Student: The target is a pentapeptide repeat-containing protein from Ktedonobacterales: MAKQELVDLLKQGVPVWNAWREQNPSILLDLQEVALPEADLPGADLTGADLNKAMLTGADLEGADLSHATLEGAKLFRANIEKADLRGEDLSHAKLYYATLEGANLREADLTGANLSFANLAGANLTGACFKGADLTGADMTGAKGL

The starting design is a 64-residue minibinder: EDMKFYIKKIGDKEYHLVIDDDDDIEYWFIVSYKENGKTINKSKKVSEKEAKELIKKYGKKYVR

Here is the predicted structure of the unmutated complex.
Amino acid sequence: MAKQELVDLLKQGVPVWNAWREQNPSILLDLQEVALPEADLPGADLTGADLNKAMLTGADLEGADLSHATLEGAKLFRANIEKADLRGEDLSHAKLYYATLEGANLREADLTGANLSFANLAGANLTGACFKGADLTGADMTGAKGL
Amino acid sequence: EDMKFYIKKIGDKEYHLVIDDDDDIEYWFIVSYKENGKTINKSKKVSEKEAKELIKKYGKKYVR
Repeated sequence: MAKQELVDLLKQGVPVWNAWREQNPSILLDLQEVALPEADLPGADLTGADLNKAMLTGADLEGADLSHATLEGAKLFRANIEKADLRGEDLSHAKLYYATLEGANLREADLTGANLSFANLAGANLTGACFKGADLTGADMTGAKGL
Repeated sequence: EDMKFYIKKIGDKEYHLVIDDDDDIEYWFIVSYKENGKTINKSKKVSEKEAKELIKKYGKKYVR
């Protein structure tokens, strides 16, 4: 019930969600395994959210604040994560193939076992990120920092 | 469980057929190119029948 209520709020749009977040800063965002394919979430305040194994295929998360969130095993196929704040995130085993992470802040992120094949990481900040076991086949790393 | 790619380069564009075979199999056709130095991916969900035609037309198989 509470999880579906959070999903329903997200679907009302980012301005509604962000205003609710400002009024409810201490509510825990349990979004584990939620289905949000193609969700329109640019600039969403998802700080501290548990998005482990969430289905975010094709979602627009451009400029989203995902700091202190977790995304272990999340499905982000074709997601737009351009310029998002992902500092220190748990992205281990995330399915990021064909995702756009251009200009994203991935400092200290855990990408262990992530599938980043054909992802666009151009200009991303990868300082301190861990890629152990990650699949980077065809990924665009042009101008990325911290290699 | 596995994802498969079929890829062909024609000029400055790459044509990918992606088979995402989790519980529900999905077929995606993706055109990748550079526009003003930025990588652009345009995607379209396709039917299995269309996917088989596109494999013949556009791609070498990649198996993961």

Where do they meet?

Tutor: On target loops where the aromatics F77, Y97, Y98 and F118 lie among charged residues such as K75, R78, K95, D135 and D140. All structures and binding effects here are computed estimates that still need testing by experiment. Each candidate is compared with the template, the best design so far.

Student: If the binder carried T39L, would it bind more strongly?

Tutor: No, predicted binding stays about the same. On binder strand 4, T39 hydrogen-bonds to target D140. Leucine instead packs against N120 and D140, perhaps an even trade. The template is unchanged.

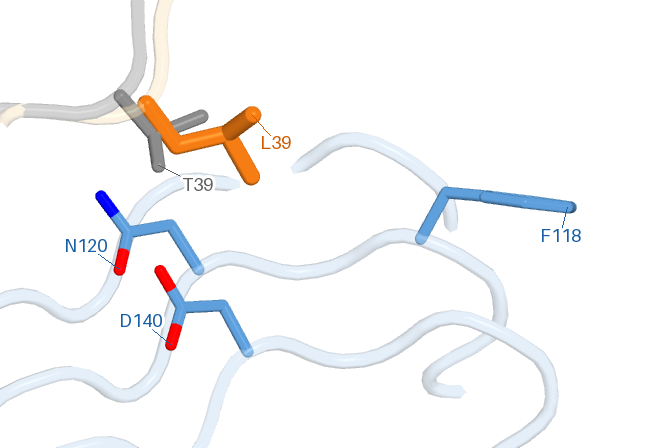
T39L near target F118, N120 and D140, with the old side chain gray, the new one orange and the target blue. Only one of the repeated predictions is pictured each time, with dashes for its possible hydrogen bonds; the text follows the consensus of the predictions, so the two can differ.

Student: Any binding benefit from I7L with S43R?

Tutor: None, they are a large predicted liability. Binder I7, on strand 1, rests against target F118, and S43, on strand 4, hydrogen-bonds to R78. An arginine there might repel R78, but the candidate has no reliable pose to check.

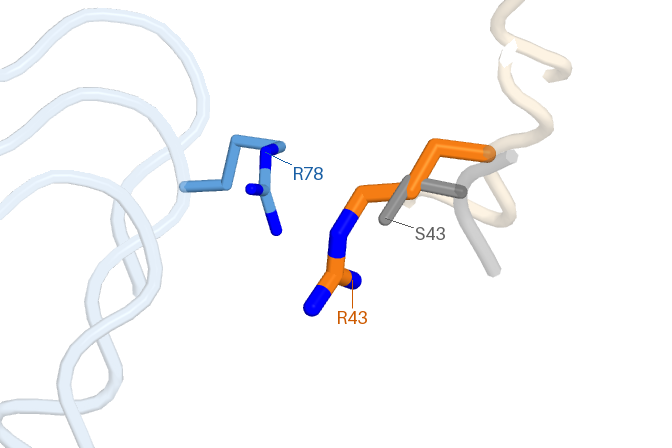
S43R beside target R78.

Student: True or false: F5Y with D23E makes a weaker binder.

Tutor: False, it is predicted to be stronger and becomes the template. On strand 1, Y5 keeps phenylalanine's contact with target F118 but not Y98. Loop position 23 has no lasting contact either way. Binder D2 gains contacts with target K95, Y97 and N115, which may outweigh D22's lost salt bridge to K95. Neither mutation can take sole credit.

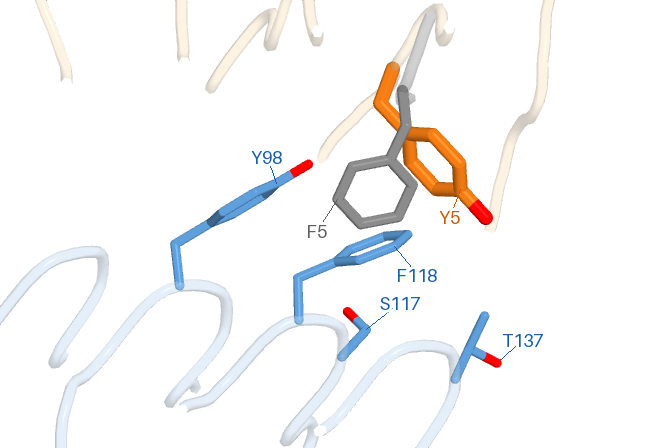
F5Y near target Y98 and F118.

Student: Would D22R with R64H strengthen binding?

Tutor: No, it is expected to weaken, so both are dropped. Loop residue D22 gives up its salt bridge to target K75, the arginine lying against M55 instead. On strand 5, R64 pairs with target D135, which histidine only grazes. Losing two charge pairs is the likely cost.

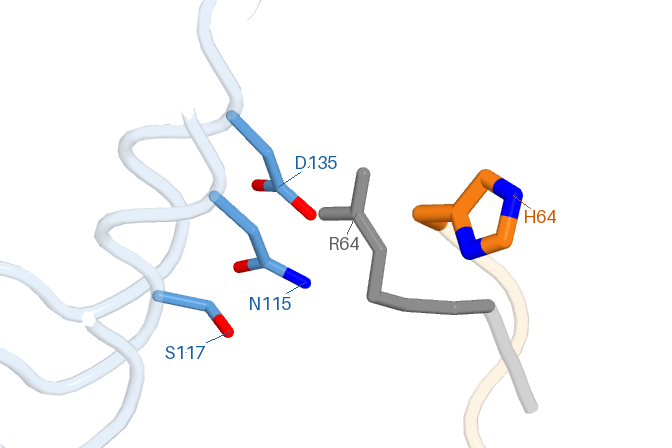
R64H near target S117 and D135.

Student: Is there a benefit from D2F with K38R?

Tutor: No, predicted binding is far worse, and the pose is uncertain. In the template, loop residue D2 lies against target K95 and Y97 and hydrogen-bonds to N115, a bond phenylalanine's ring cannot make. K38, on strand 4, pairs with target E102. Arginine keeps that charge, so D2F is the likelier culprit.

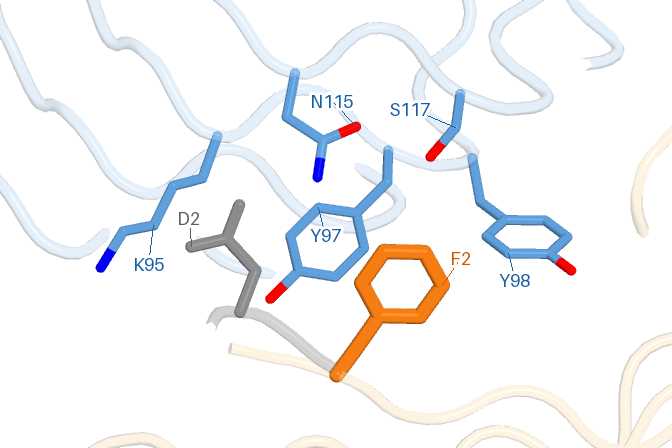
D2F near target K95, Y97 and N115.

Student: True or false: H16W with D20F weakens the binder.

Tutor: True, the prediction is much weaker, with no dependable pose. Both sit on strand 2. H16 hydrogen-bonds to target Y98 and touches F118, while D20 forms a salt bridge with K75 and a hydrogen bond with Y97. Bigger rings may crowd these spots and break the polar links.

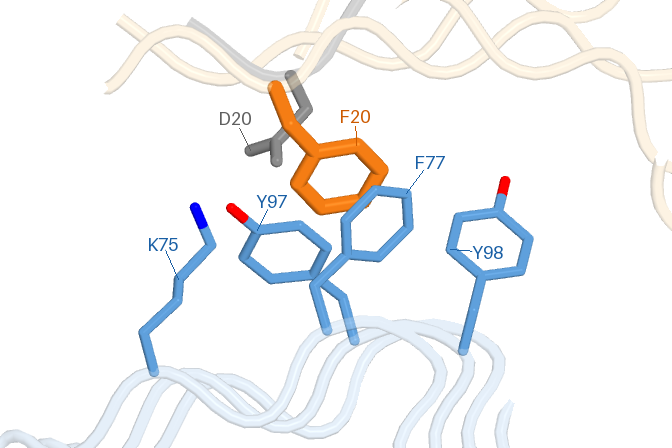
D20F overlaid on the template's pose, near target K75, F77 and Y97.

Student: With M3F and N41A, would binding get stronger?

Tutor: Yes, it is predicted to, and this is the new template. Loop residue M3 lies against target Y97 and Y98; phenylalanine keeps both and adds S117. On strand 4, N41 only brushes F118, and alanine has no steady contact. A ring among tyrosines is a plausible gain, though N41A may contribute.

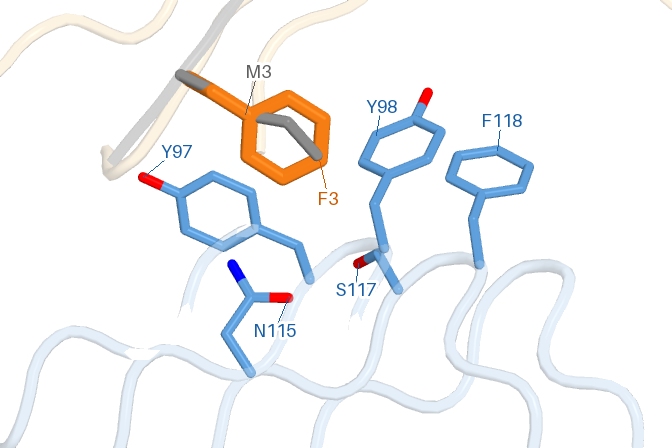
M3F near target Y97, Y98 and S117.

Student: Does T39I bring any benefit?

Tutor: None, it is a predicted liability. Isoleucine touches target D140 but cannot hydrogen-bond to it, and binder K34 loses its D140 salt bridge too. Leucine was tolerated on an earlier template, so the lost hydrogen bond alone probably isn't the explanation.

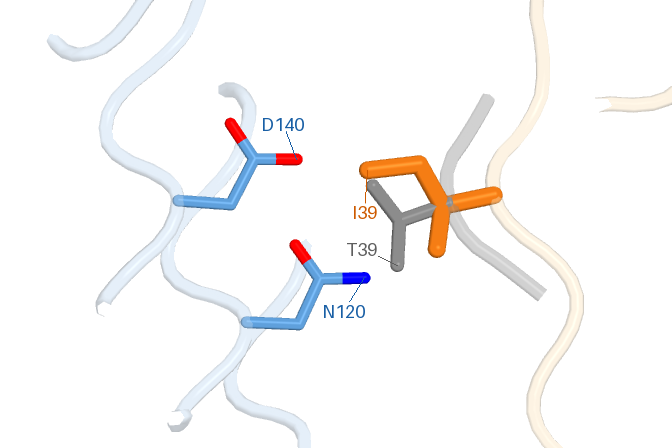
T39I beside target N120 and D140.

Student: True or false: F3E makes it a weaker binder.

Tutor: True, far weaker in the prediction. Glutamate keeps none of the ring's contacts with target Y97, Y98 and S117. The binder shifts, and its Y5 and I7 leave F118. As a lone mutation, this suggests that position 3 anchors the pose through nonpolar packing.

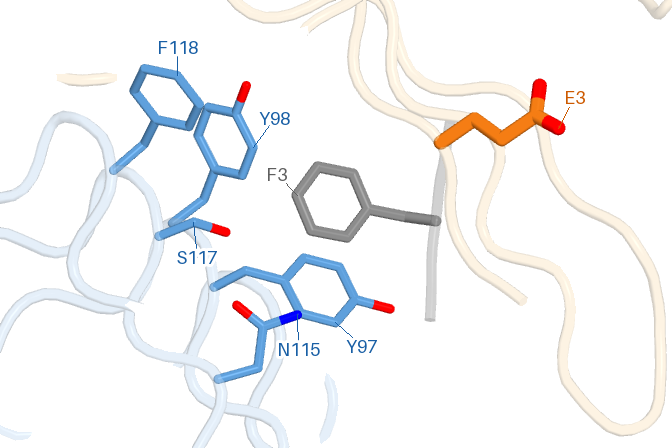
F3E near target Y97, Y98 and F118.

Student: If it carried H16Y and R64Q, would binding improve?

Tutor: No, computed binding falls sharply, and no pose is trustworthy. Glutamine lacks the charge for R64's salt bridge to target D135, and tyrosine may be too long to reproduce H16's hydrogen bond to Y98. Either could be responsible.

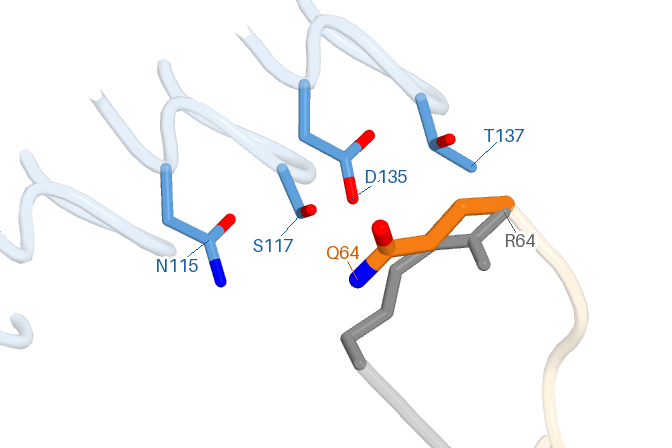
R64Q overlaid on the template's pose, near target D135 and T137.

Student: Any gain from F3Y with W28E?

Tutor: None, a large loss is predicted, without a settled pose. W28, on strand 3, lays its broad ring against target F77 and R78, and glutamate removes that surface. F3Y only adds a hydroxyl beside target Y97 and Y98, so W28E seems the greater disruption.

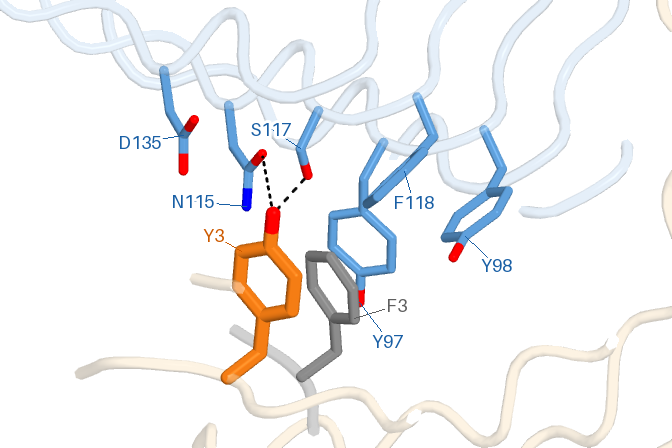
F3Y near target Y97, Y98 and S117.

Student: True or false: D20Y weakens binding.

Tutor: True, modelled binding is weaker. Tyrosine packs against target T57, F77 and Y97 but gives up aspartate's salt bridge to K75 and hydrogen bond to Y97. The extra packing apparently doesn't repay them.

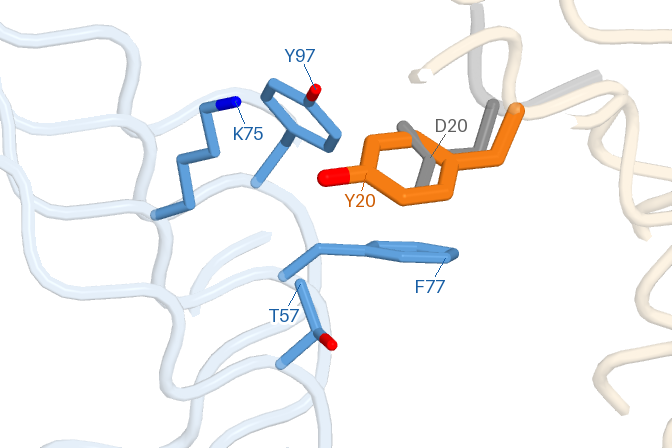
D20Y among target T57, K75, F77 and Y97.

Student: Would F3L with Y5F bind more tightly?

Tutor: No, it is predicted to weaken instead. Restoring phenylalanine at 5 recovers contact with target Y98, but leucine at 3 reaches only Y97, losing Y98 and S117. The smaller side chain probably covers the tyrosines less well, though the reversal at 5 may also cost.

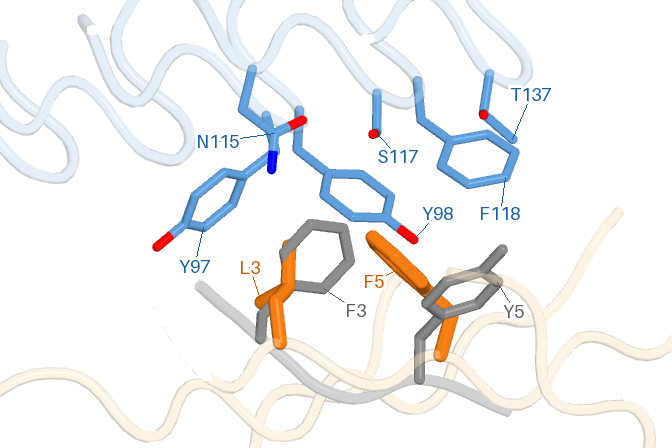
F3L and Y5F near target Y97, Y98 and F118.

Student: Any benefit from F3L with V18A?

Tutor: No, the pair is a predicted liability. L3 touches both target tyrosines here but misses S117. On strand 2, V18 spans target F77 and Y98, while alanine reaches only Y98. Both mutations shrink the nonpolar surface, which may explain the loss.

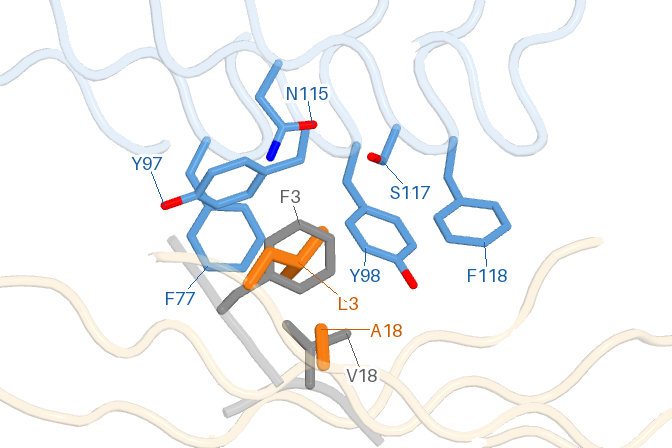
F3L and V18A near target F77, Y97 and Y98.

Student: True or false: K60M makes a weaker binder.

Tutor: False, predicted binding strengthens, and this becomes the template. Neither side chain at this loop position has a steady target contact. Binder R64 gains a hydrogen bond to target S117, while D2 loses a salt bridge to K95. The contacts don't clearly explain the gain.

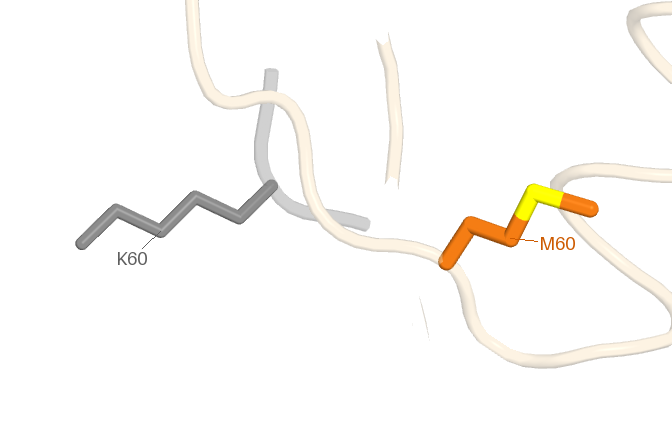
K60M, with the old binder overlaid on the new pose and no target residue close enough to draw.

Student: If it carried D2A and V18S, would binding strengthen?

Tutor: No, it is expected to weaken greatly. Alanine loses all of D2's contacts with target K95, Y97 and N115. Serine at 18 keeps Y98 but loses F77, and binder F3 slips off S117. Two neighboring parts of the interface seem to loosen together.

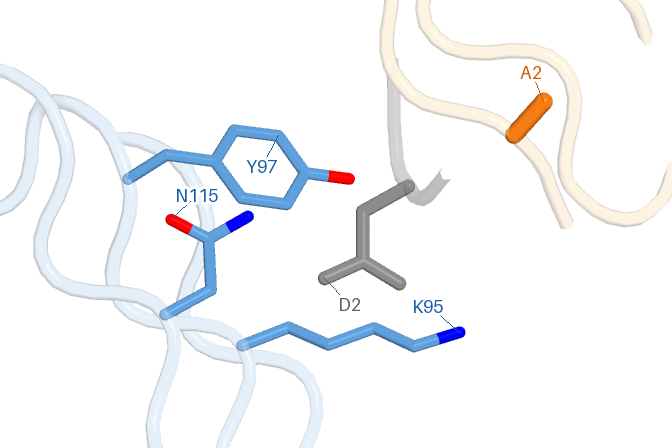
D2A near target K95, Y97 and N115.

Student: Is anything gained by D2N with W28Q?

Tutor: Nothing, predicted binding is far poorer and the pose is unresolved. Asparagine keeps D2's shape but removes the charge beside target K95. Glutamine cannot match W28's flat surface against F77 and R78. Their separate effects are unknown.

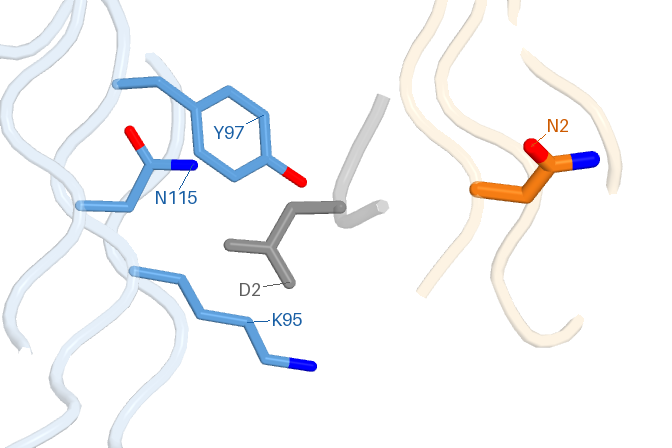
D2N overlaid on the template's pose, near target K95, Y97 and N115.

Student: True or false: D20Y with I30L weakens the binder.

Tutor: True, and the predicted drop is large. Y20 again trades polar bonds for packing. On strand 3, L30 touches target Y98 just as isoleucine does, but binder D2 loses its hold on K95 and Y97. D20Y alone cost less, hinting that I30L adds harm, although the templates differ.

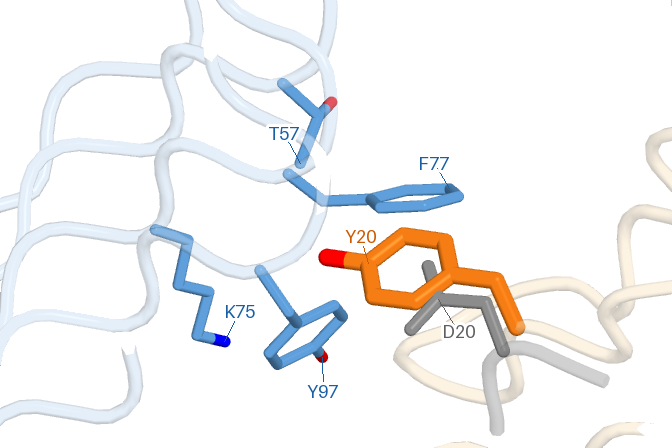
D20Y near target T57, K75, F77 and Y97.

Student: Would W28D with T39K make binding stronger?

Tutor: No, much weaker by prediction, and the binder sits differently. D28 leaves target F77 and R78 for M55 and a salt bridge with K75. K39 leaves D140 for target E38 and D40. These new charge pairs apparently cannot replace the original fit.

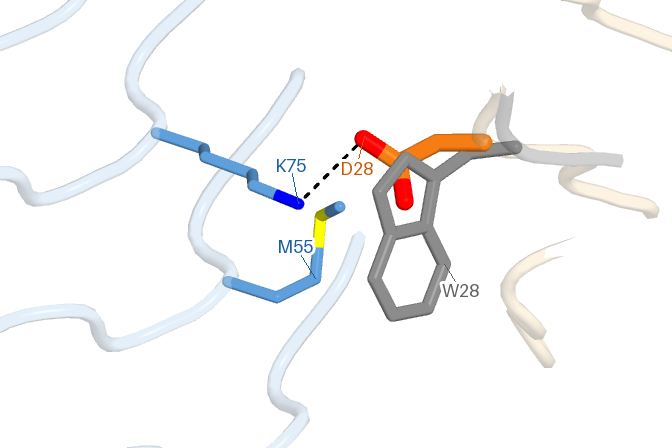
W28D near target M55 and K75, with the old binder overlaid on the new pose.

Student: Which design is best overall?

Tutor: The one carrying M3F, F5Y, D23E, N41A and K60M. It has a confidently modelled interface and far better predicted binding than the start: EDFKYYIKKIGDKEYHLVIDDDEDIEYWFIVSYKENGKTIAKSKKVSEKEAKELIKKYGMKYVR

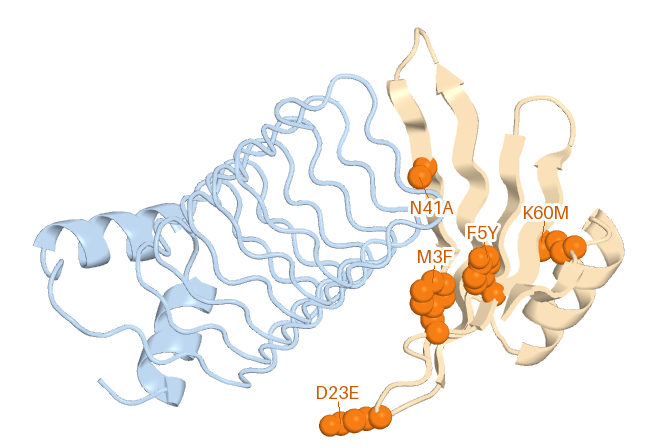
The final complex, with the target pale blue, the binder pale orange and side chains that differ from the start as orange spheres.

Student: So what does this target want from a binder?

Tutor: The predictions favor nonpolar cover for its aromatic patch: phenylalanine at binder position 3 against Y97 and Y98, tryptophan at 28 against F77 and R78, and V18 and I30 between them. Y5 and I7 cover F118, while H16 hydrogen-bonds to Y98.

Around that patch, they favor matched polar partners. Binder D2 meets K95 and N115, D20 and D22 pair with K75, K38 with E102, R64 with D135, and K34 and T39 with D140. Methionine at 60 helps for unclear reasons.

They argue against acidic residues at 3 or 28, smaller side chains at 3 or 18, larger rings at 16 or 20, and removing the charges at 2, 22 or 64. The evidence is firmest for positions 3 and 20, where mutations appear alone; the rest comes from paired changes.